Q: The target is an (S)-ureidoglycine aminohydrolase cupin domain-containing protein: MVKATVMSDATTADPGKHILKSTSTTPGQTEVSQGLWGGNGLRTGIWEVTPGTFTSTRDGYNEICQILSGTATITESNGNSFDIGPGSLFVTPAGWEGTWTIHTTLRKMWVVQDISGAVD

The starting antibody Fv, numbered sequentially along each chain, is: VH: QVQLQQSGPRLVRPSQTLSLTCAISGDSVGNSFRIWSWIRQSPSRGLEWLGRTSYRSKWYNDYAVSVKSRITVNPDTSRNQFTLQLNSVTPEDTALYYCARLRPGPASDLTIYWGQGTLVTVSS VL: QSALTQPASVSGSPGQSITISCTGTSSGDGNFNYVSWYQQHPDKAPKVLLYDVSFRPSGVSSRFSGSKSGNTASLTISGLQAEDQADYHCSSYAIYEYQVFGGGTKLTVL

In silico complex, binder last:
């Protein structure tokens, strides 16, 4: 039987134990990701990160996310920048590249969709 | 599409340096957010992560505690490869050595690739 | 010694479901949100089956599923087939070593 999967309060749920963020340029920045559900090229969960800076890319997938808590500034590879905070909903499509500067511990929900036929 | 091709000697004498090369096609060793790793496998230890190199505005290297005093992993962007050097080897370093492109961390969906493996015997 | 404990061997008959465990401690083996599973046939390199506990890469059969409870992750293979006979490895991130592996489990299909 197919059943729903629920996280009753994604903003306050315990996301698990943080680990060092290996892609960070800020010493001591930590992160944690907790998957909720996934399959067939689609997955979702929550993610949390402490203050600091890192660069990320979207290699072969789209990401939709909403910020649940915390604030950051996003700087895109073309130099464009914008701020995000609680309630911000945005999409980083496949091929996107940007730098996240986290100002206060930030949590997001995320949905990742693989690009059909674009698997590396 | 991405392939990792290993090369290097299969027999090394005790106290010498084990050197292996992993050539990359379909990707670049200098791409940001790639983790280029060496892993070995033996009957007594199973799979054992040895170390990695990665590029994020500069090169970072991280090594397993068990080999940290003896290991070096070097990227070479001009040849698009990365190497393993393990100094002062003993027969306990006899293993099947793999290079791999591993995920850079949680939430990454980067596809994992392994080289074909190189059996290295340390014996006089 | 492996940082993650797996049974040395498991066996099952075609059509059955089997489960392989991967156990560690919270202090020495990182966060079990990041457990990956690899399948390795003889003379072949390992192949990823699952990552982040339960996520399946494109092209991996839905017969492979993963879960965790506390410091134990589990790989379940349903509808066991002869080609599932292989070695299975779990891994996670550890605080002082960026990757740790279990000792491996040999699955025999009877």
């Amino acid at each position: 039987m197919v059943k729903a999967t629920v996280m009753s309060d994604a903003t306050t749920a315990d996301p698990g134990k943080h680990i060092l963020k290996s892609t960070s340029t800020t010493p001591g920045q930590t992160e944690v990701s907790q998957g909720l559900w996934g399959g067939n090229g689609l997955r979702t969960g929550i993610w949390e990160v402490t203050p600091g800076t890192f660069t990320s890319t979207r290699d072969g997938y789209n990401e939709i996310c909403q910020i649940l808590s915390g604030t950051a500034t996003i700087t895109e590879s073309n130099g464009n920048s914008f701020d995000i905070g609680p309630g911000s909903l945005f999409v980083t499509p496949a091929g996107w590249e940007g730098t996240w500067t986290i100002h206060t511990t930030l949590r997001k929900m995320w949905v990742v969709q693989d690009i059909s036929g674009a698997v590396d | 599409q991405v392939q990792l091709q290993q090369s290097g000697p299969r027999l090394v004498r005790p106290s010498q340096t084990l050197s292996l090369t992993c050539a990359i096609s379909g990707d670049s060793v200098g791409n940001s957010f790639r983790i280029w790793s060496w892993i070995r496998q033996s009957p007594s230890r199973g799979l054992e992560w040895l170390g990695r190199t990665s590029y994020r505005s500069k090169w970072y290297n991280d090594y397993a505690v068990s080999v940290k005093s003896r290991i070096t992993v070097n990227p070479d962007t001009s040849r698009n490869q990365f190497t393993l050097q393990l100094n002062s080897v003993t027969p306990e370093d006899t293993a099947l050595y793999y290079c791999a492109r591993l995920r850079p961390g949680p939430a990454s969906d980067l596809t994992i690739y392994w080289g074909q493996g190189t059996l290295v015997t340390v014996s006089s | 010694q492996s940082a993650l404990t797996q049974p040395a061997s498991v066996s099952g008959s075609p059509g059955q479901s089997i489960t392989i465990s991967c156990t560690g401690t919270s202090s020495g083996d990182g966060n079990f949100n990041y457990v990956s599973w690899y399948q390795q046939h003889p003379d072949k390199a390992p192949k990823v089956l699952l990552y982040d506990v339960s996520f399946r890469p494109s092209g991996v059969s839905s017969r492979f599923s993963g879960s965790k409870s506390g410091n134990t992750a589990s790989l379940t293979i349903s509808g066991l087939q002869a080609e599932d006979q292989a070695d299975y490895h779990c891994s996670s991130y550890a605080i002082y070593e960026y990757q740790v592996f279990g000792g491996g489990t040999k699955l025999t299909v009877l």

A: All structures and binding outcomes here are computational estimates, and none has been measured.

Q: What does I to G at position 112 of VH do?

A: It is predicted to be damaging. This CDR-H3 residue has no steady target contact, yet the variant cannot be placed reliably on the target. Glycine may loosen the loop.

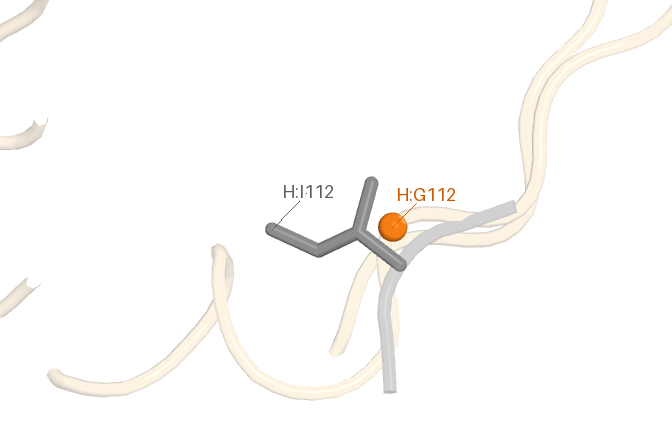
VH I to G at position 112 is overlaid on the earlier pose, old side chain gray and new orange, with no target residue (blue in close-ups) near enough to draw. Throughout, dashed lines are the polar contacts of just the one model drawn; the text counts only contacts that most of the models share.

Q: And F to D at position 55 of VL?

A: That is also predicted to be damaging. In CDR-L2, the ring lies against target G35, G38, R43 and W110, a surface that a small, charged aspartate probably cannot cover. No dependable binding mode emerges.

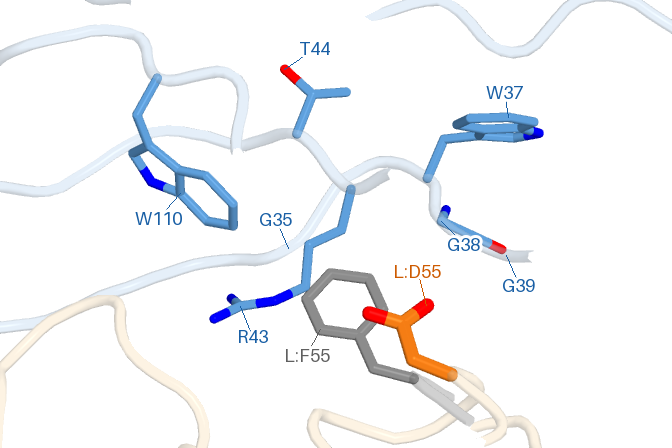
VL F to D at position 55 is overlaid on the earlier pose near target G35, G38, R43 and W110.

Q: What about Y to M at position 34 of VL?

A: The substitution is predicted to be damaging. This CDR-L1 tyrosine touches target I19, V32 and S33 and hydrogen-bonds to the S33 backbone. Methionine has neither ring nor hydroxyl, which may be why the complex becomes uncertain.

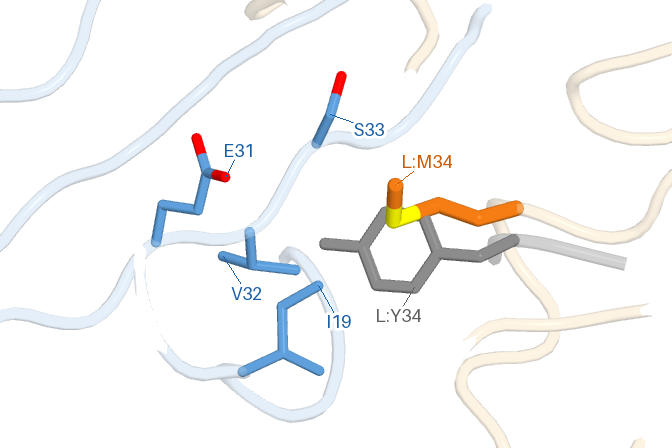
VL Y to M at position 34 appears with target I19, V32 and S33.

Q: How does D to R at position 52 of VL fare?

A: A damaging effect is predicted. The CDR-L2 aspartate has no consistent target partner, and the variant has no trustworthy pose, so contacts do not explain the result.

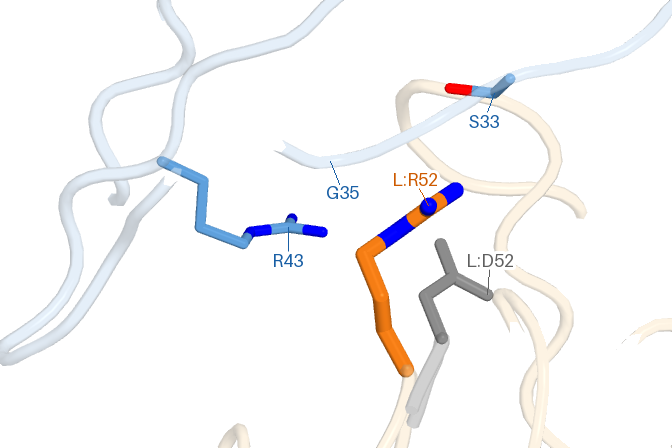
VL D to R at position 52 appears with target S33, G35 and R43.

Q: And Y to D at position 51 of VL?

A: It is predicted to be damaging. This framework tyrosine rests against target R43 and hydrogen-bonds to it. Aspartate leaves the placement unresolved, suggesting that opposite charge cannot replace the ring's reach.

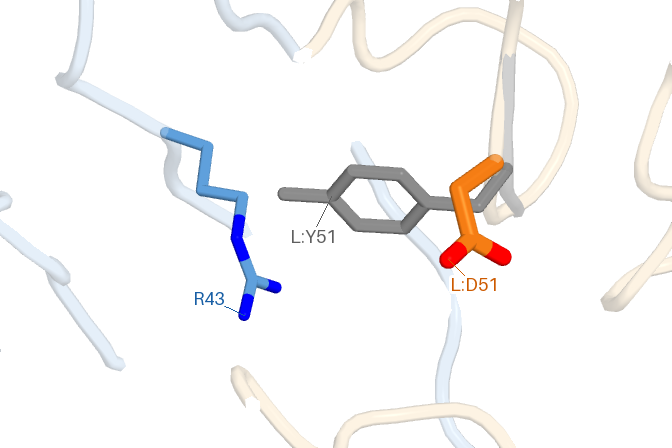
VL Y to D at position 51 is overlaid on the earlier pose beside target R43.

Q: What if D to E at position 109 of VH accompanies Y to W at position 51 of VL?

A: Together they are predicted to be damaging. VH D109, in CDR-H3, forms a salt bridge with target R43 and touches target Y61, while VL Y51 meets the same arginine. The variant has no reliable pose. Larger residues may crowd this spot, but neither can be blamed alone.

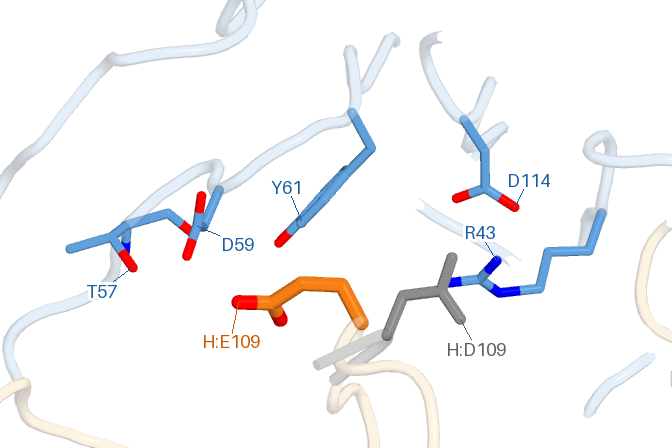
VH D to E at position 109 appears with target R43, Y61 and D114.

Q: What about F to E at position 33 of VH?

A: This is predicted to be strongly advantageous, and it replaces the starting design as the incumbent. The CDR-H1 phenylalanine lies against target T55, S56 and T57. Glutamate keeps the latter two contacts and hydrogen-bonds to T57's backbone and side chain. Satisfying this polar strand apparently outweighs some packing lost elsewhere.

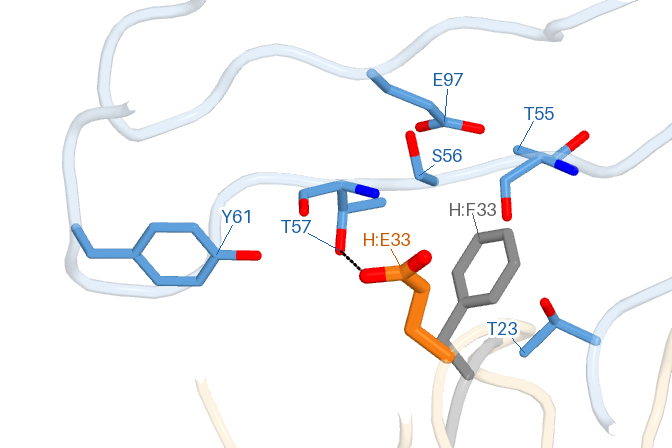
VH F to E at position 33 appears with target T55, S56 and T57.

Q: And R to L at position 56 of VH, with Y to W at position 93 of VL?

A: The pair is predicted to be severely damaging. VH R56, in CDR-H2, hydrogen-bonds to the backbone of target S22 and S24, which leucine's side chain cannot do. VL Y93, in CDR-L3, touches target I19, where tryptophan may be too bulky. The variant's binding mode is unclear, and either substitution could be responsible.

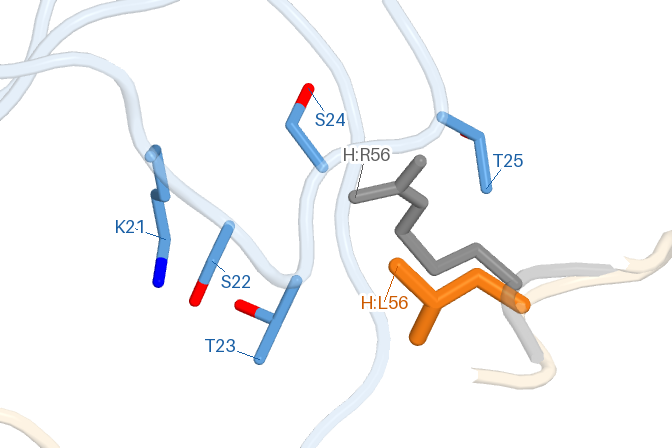
VH R to L at position 56 appears with target S22, T23 and S24.

Q: What follows from G to V at position 105 and P to N at position 106, both in VH?

A: They are predicted to be advantageous, and both join the incumbent. In CDR-H3, valine reaches target Y61, where glycine has no steady contact. Asparagine keeps proline's contact with target W47, adds W110, and hydrogen-bonds to target E63 and K108, while its backbone bonds to target S33. Neighbouring VH A107 trades a bond to target R43 for contact with E31. The pair seems to suit a site that is both aromatic and charged.

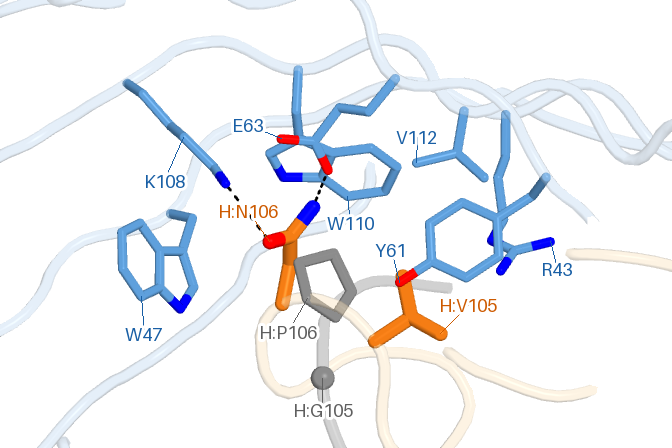
VH G to V at position 105 and P to N at position 106 appear with target W47, Y61, E63, K108 and W110.

Q: In VL, what about G to V at position 30 with Y to N at position 96?

A: This variant is predicted to be advantageous and becomes the incumbent. Position 30, in CDR-L1, has no steady contact either way, and position 96, in CDR-L3, largely withdraws from target L20. The benefit may be indirect: VL G28 gains a backbone hydrogen bond to target K17, and VL Y34 regains packing against target S33.

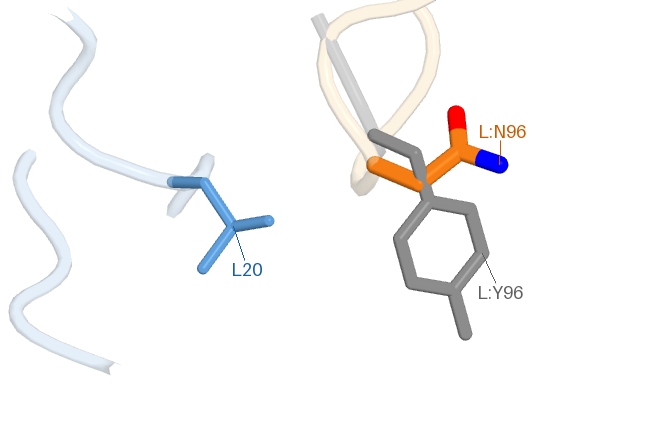
VL Y to N at position 96 appears with target L20.

Q: And Y to R at position 34 with F to P at position 55, both in VL?

A: A severely damaging effect is predicted. Arginine only grazes target I19 and S33, losing tyrosine's hydrogen bond. Phenylalanine spans target G35 through G38 and R43, whereas proline retains just W37. Losing either aromatic surface could contribute.

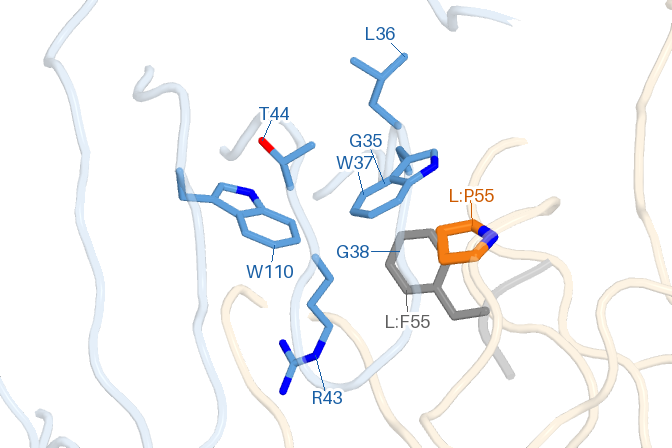
VL F to P at position 55 appears with target G35 through G38 and R43.

Q: How about R to L at position 56 of VH with N to D at position 33 of VL?

A: They too are predicted to be severely damaging. Leucine still touches target T23 but loses arginine's bond to the S22 backbone. In CDR-L1, aspartate loses asparagine's bonds to the target P15 and S33 backbones, plausibly because it cannot donate to carbonyls. Their separate costs are unknown.

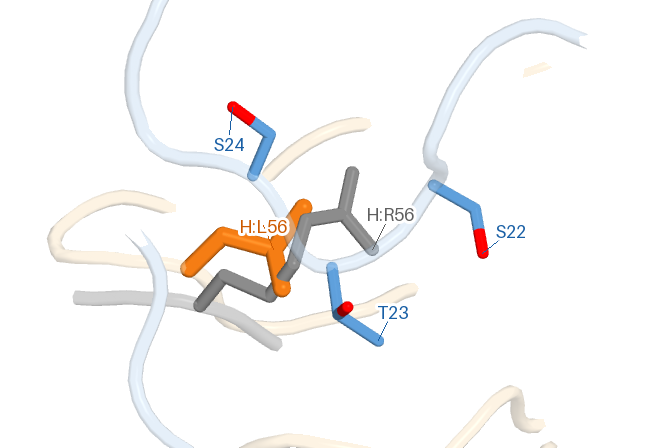
VH R to L at position 56 appears beside target S22, T23 and S24.

Q: What does Q to L at position 99 of VL do?

A: It is predicted to be damaging. Neither residue at this CDR-L3 position steadily contacts the target, but CDR-H3 seems to shift. Despite some new contacts, VH R103 and N106 lose hydrogen bonds to target D59 and S33 respectively, and VH V105 leaves target Y61.

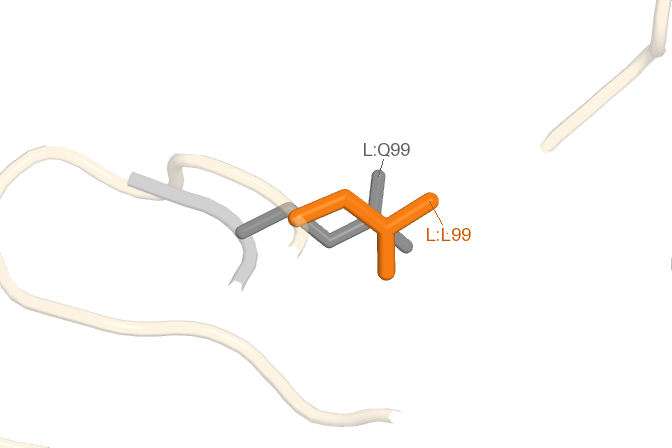
VL Q to L at position 99 appears with no target residue close enough to draw.

Q: And G to D at position 28 with E to S at position 97, both in VL?

A: These are predicted to be advantageous and enter the incumbent. Position 28, in CDR-L1, loses its bond to target K17. Position 97, in CDR-L3, keeps target L20 but gives up S22. These losses do not explain the gain.

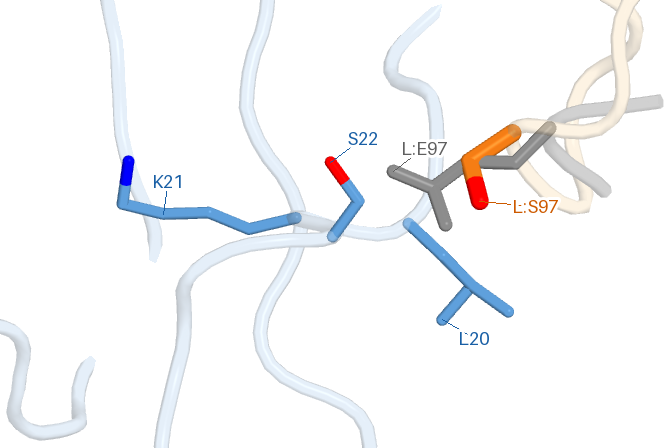
VL E to S at position 97 appears with target L20, K21 and S22.

Q: What about reverting E to F at position 33 of VH?

A: Reversion is predicted to be severely damaging. The ring touches target T23, T55 and S56, but the hydrogen bonds to T57 vanish, which suggests they matter.

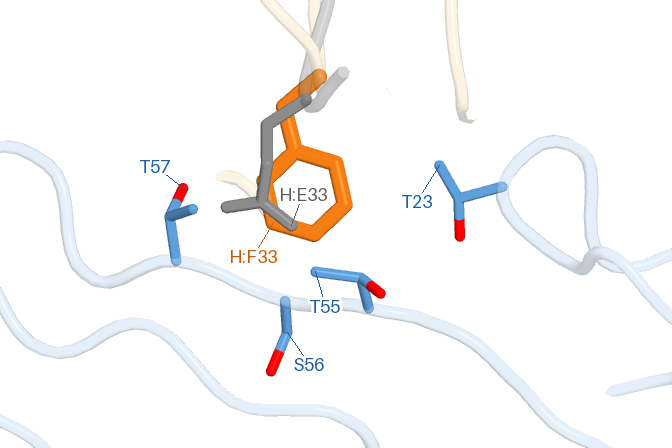
VH E to F at position 33 appears with target T23, T55, S56 and T57.

Q: And E to F at position 33 of VH with A to T at position 94 of VL?

A: The combination is predicted to be tolerated, roughly matching the incumbent, which stays. Phenylalanine now touches target T55 through T57, still without hydrogen bonds, and VH V105 gains target I19. Threonine apparently offsets the reversion, although like alanine at this CDR-L3 position it only brushes I19, so how it helps is unclear.

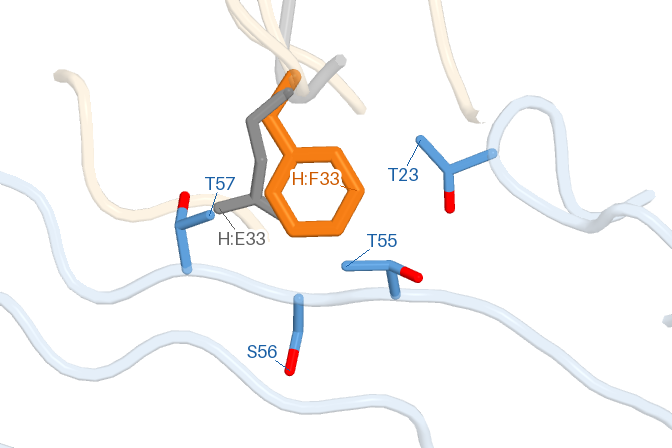
VH E to F at position 33 appears beside target T23 and T55 through T57.

Q: Which design is best overall?

A: The incumbent carrying VH E33, V105 and N106 with VL D28, V30, N96 and S97 is predicted to bind far better than the start: VH: QVQLQQSGPRLVRPSQTLSLTCAISGDSVGNSERIWSWIRQSPSRGLEWLGRTSYRSKWYNDYAVSVKSRITVNPDTSRNQFTLQLNSVTPEDTALYYCARLRPVNASDLTIYWGQGTLVTVSS VL: QSALTQPASVSGSPGQSITISCTGTSSDDVNFNYVSWYQQHPDKAPKVLLYDVSFRPSGVSSRFSGSKSGNTASLTISGLQAEDQADYHCSSYAINSYQVFGGGTKLTVL

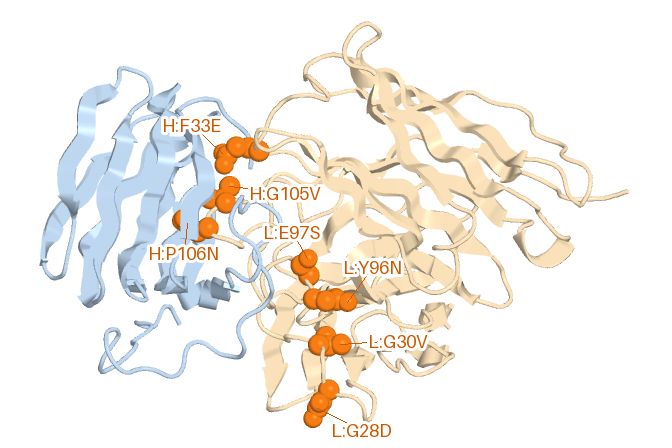
The whole final complex shows the target in pale blue, the binder in pale orange and the substituted side chains as orange spheres.

Q: What does this target want from a binder?

A: The predictions favor hydrogen-bonding side chains at its polar sites: VH E33 for target T57, VH N106 for target E63 and K108, and VL N33 for exposed backbone. They favor hydrophobic VH V105 against target Y61, with aromatic VL Y34 at target I19 and S33, VL Y51 at target R43, and VL F55 across target G35 through G38. Support for VH V105, VH N106 and VL N33, and for keeping VH R56, comes only from paired substitutions.

They disfavor replacing those VL rings with charged or flexible residues, or removing donors to the target backbone. Positions without steady target contacts, such as VH I112, VL D52 and VL Q99, also deserve caution, since the substitution tried at each is predicted to be damaging.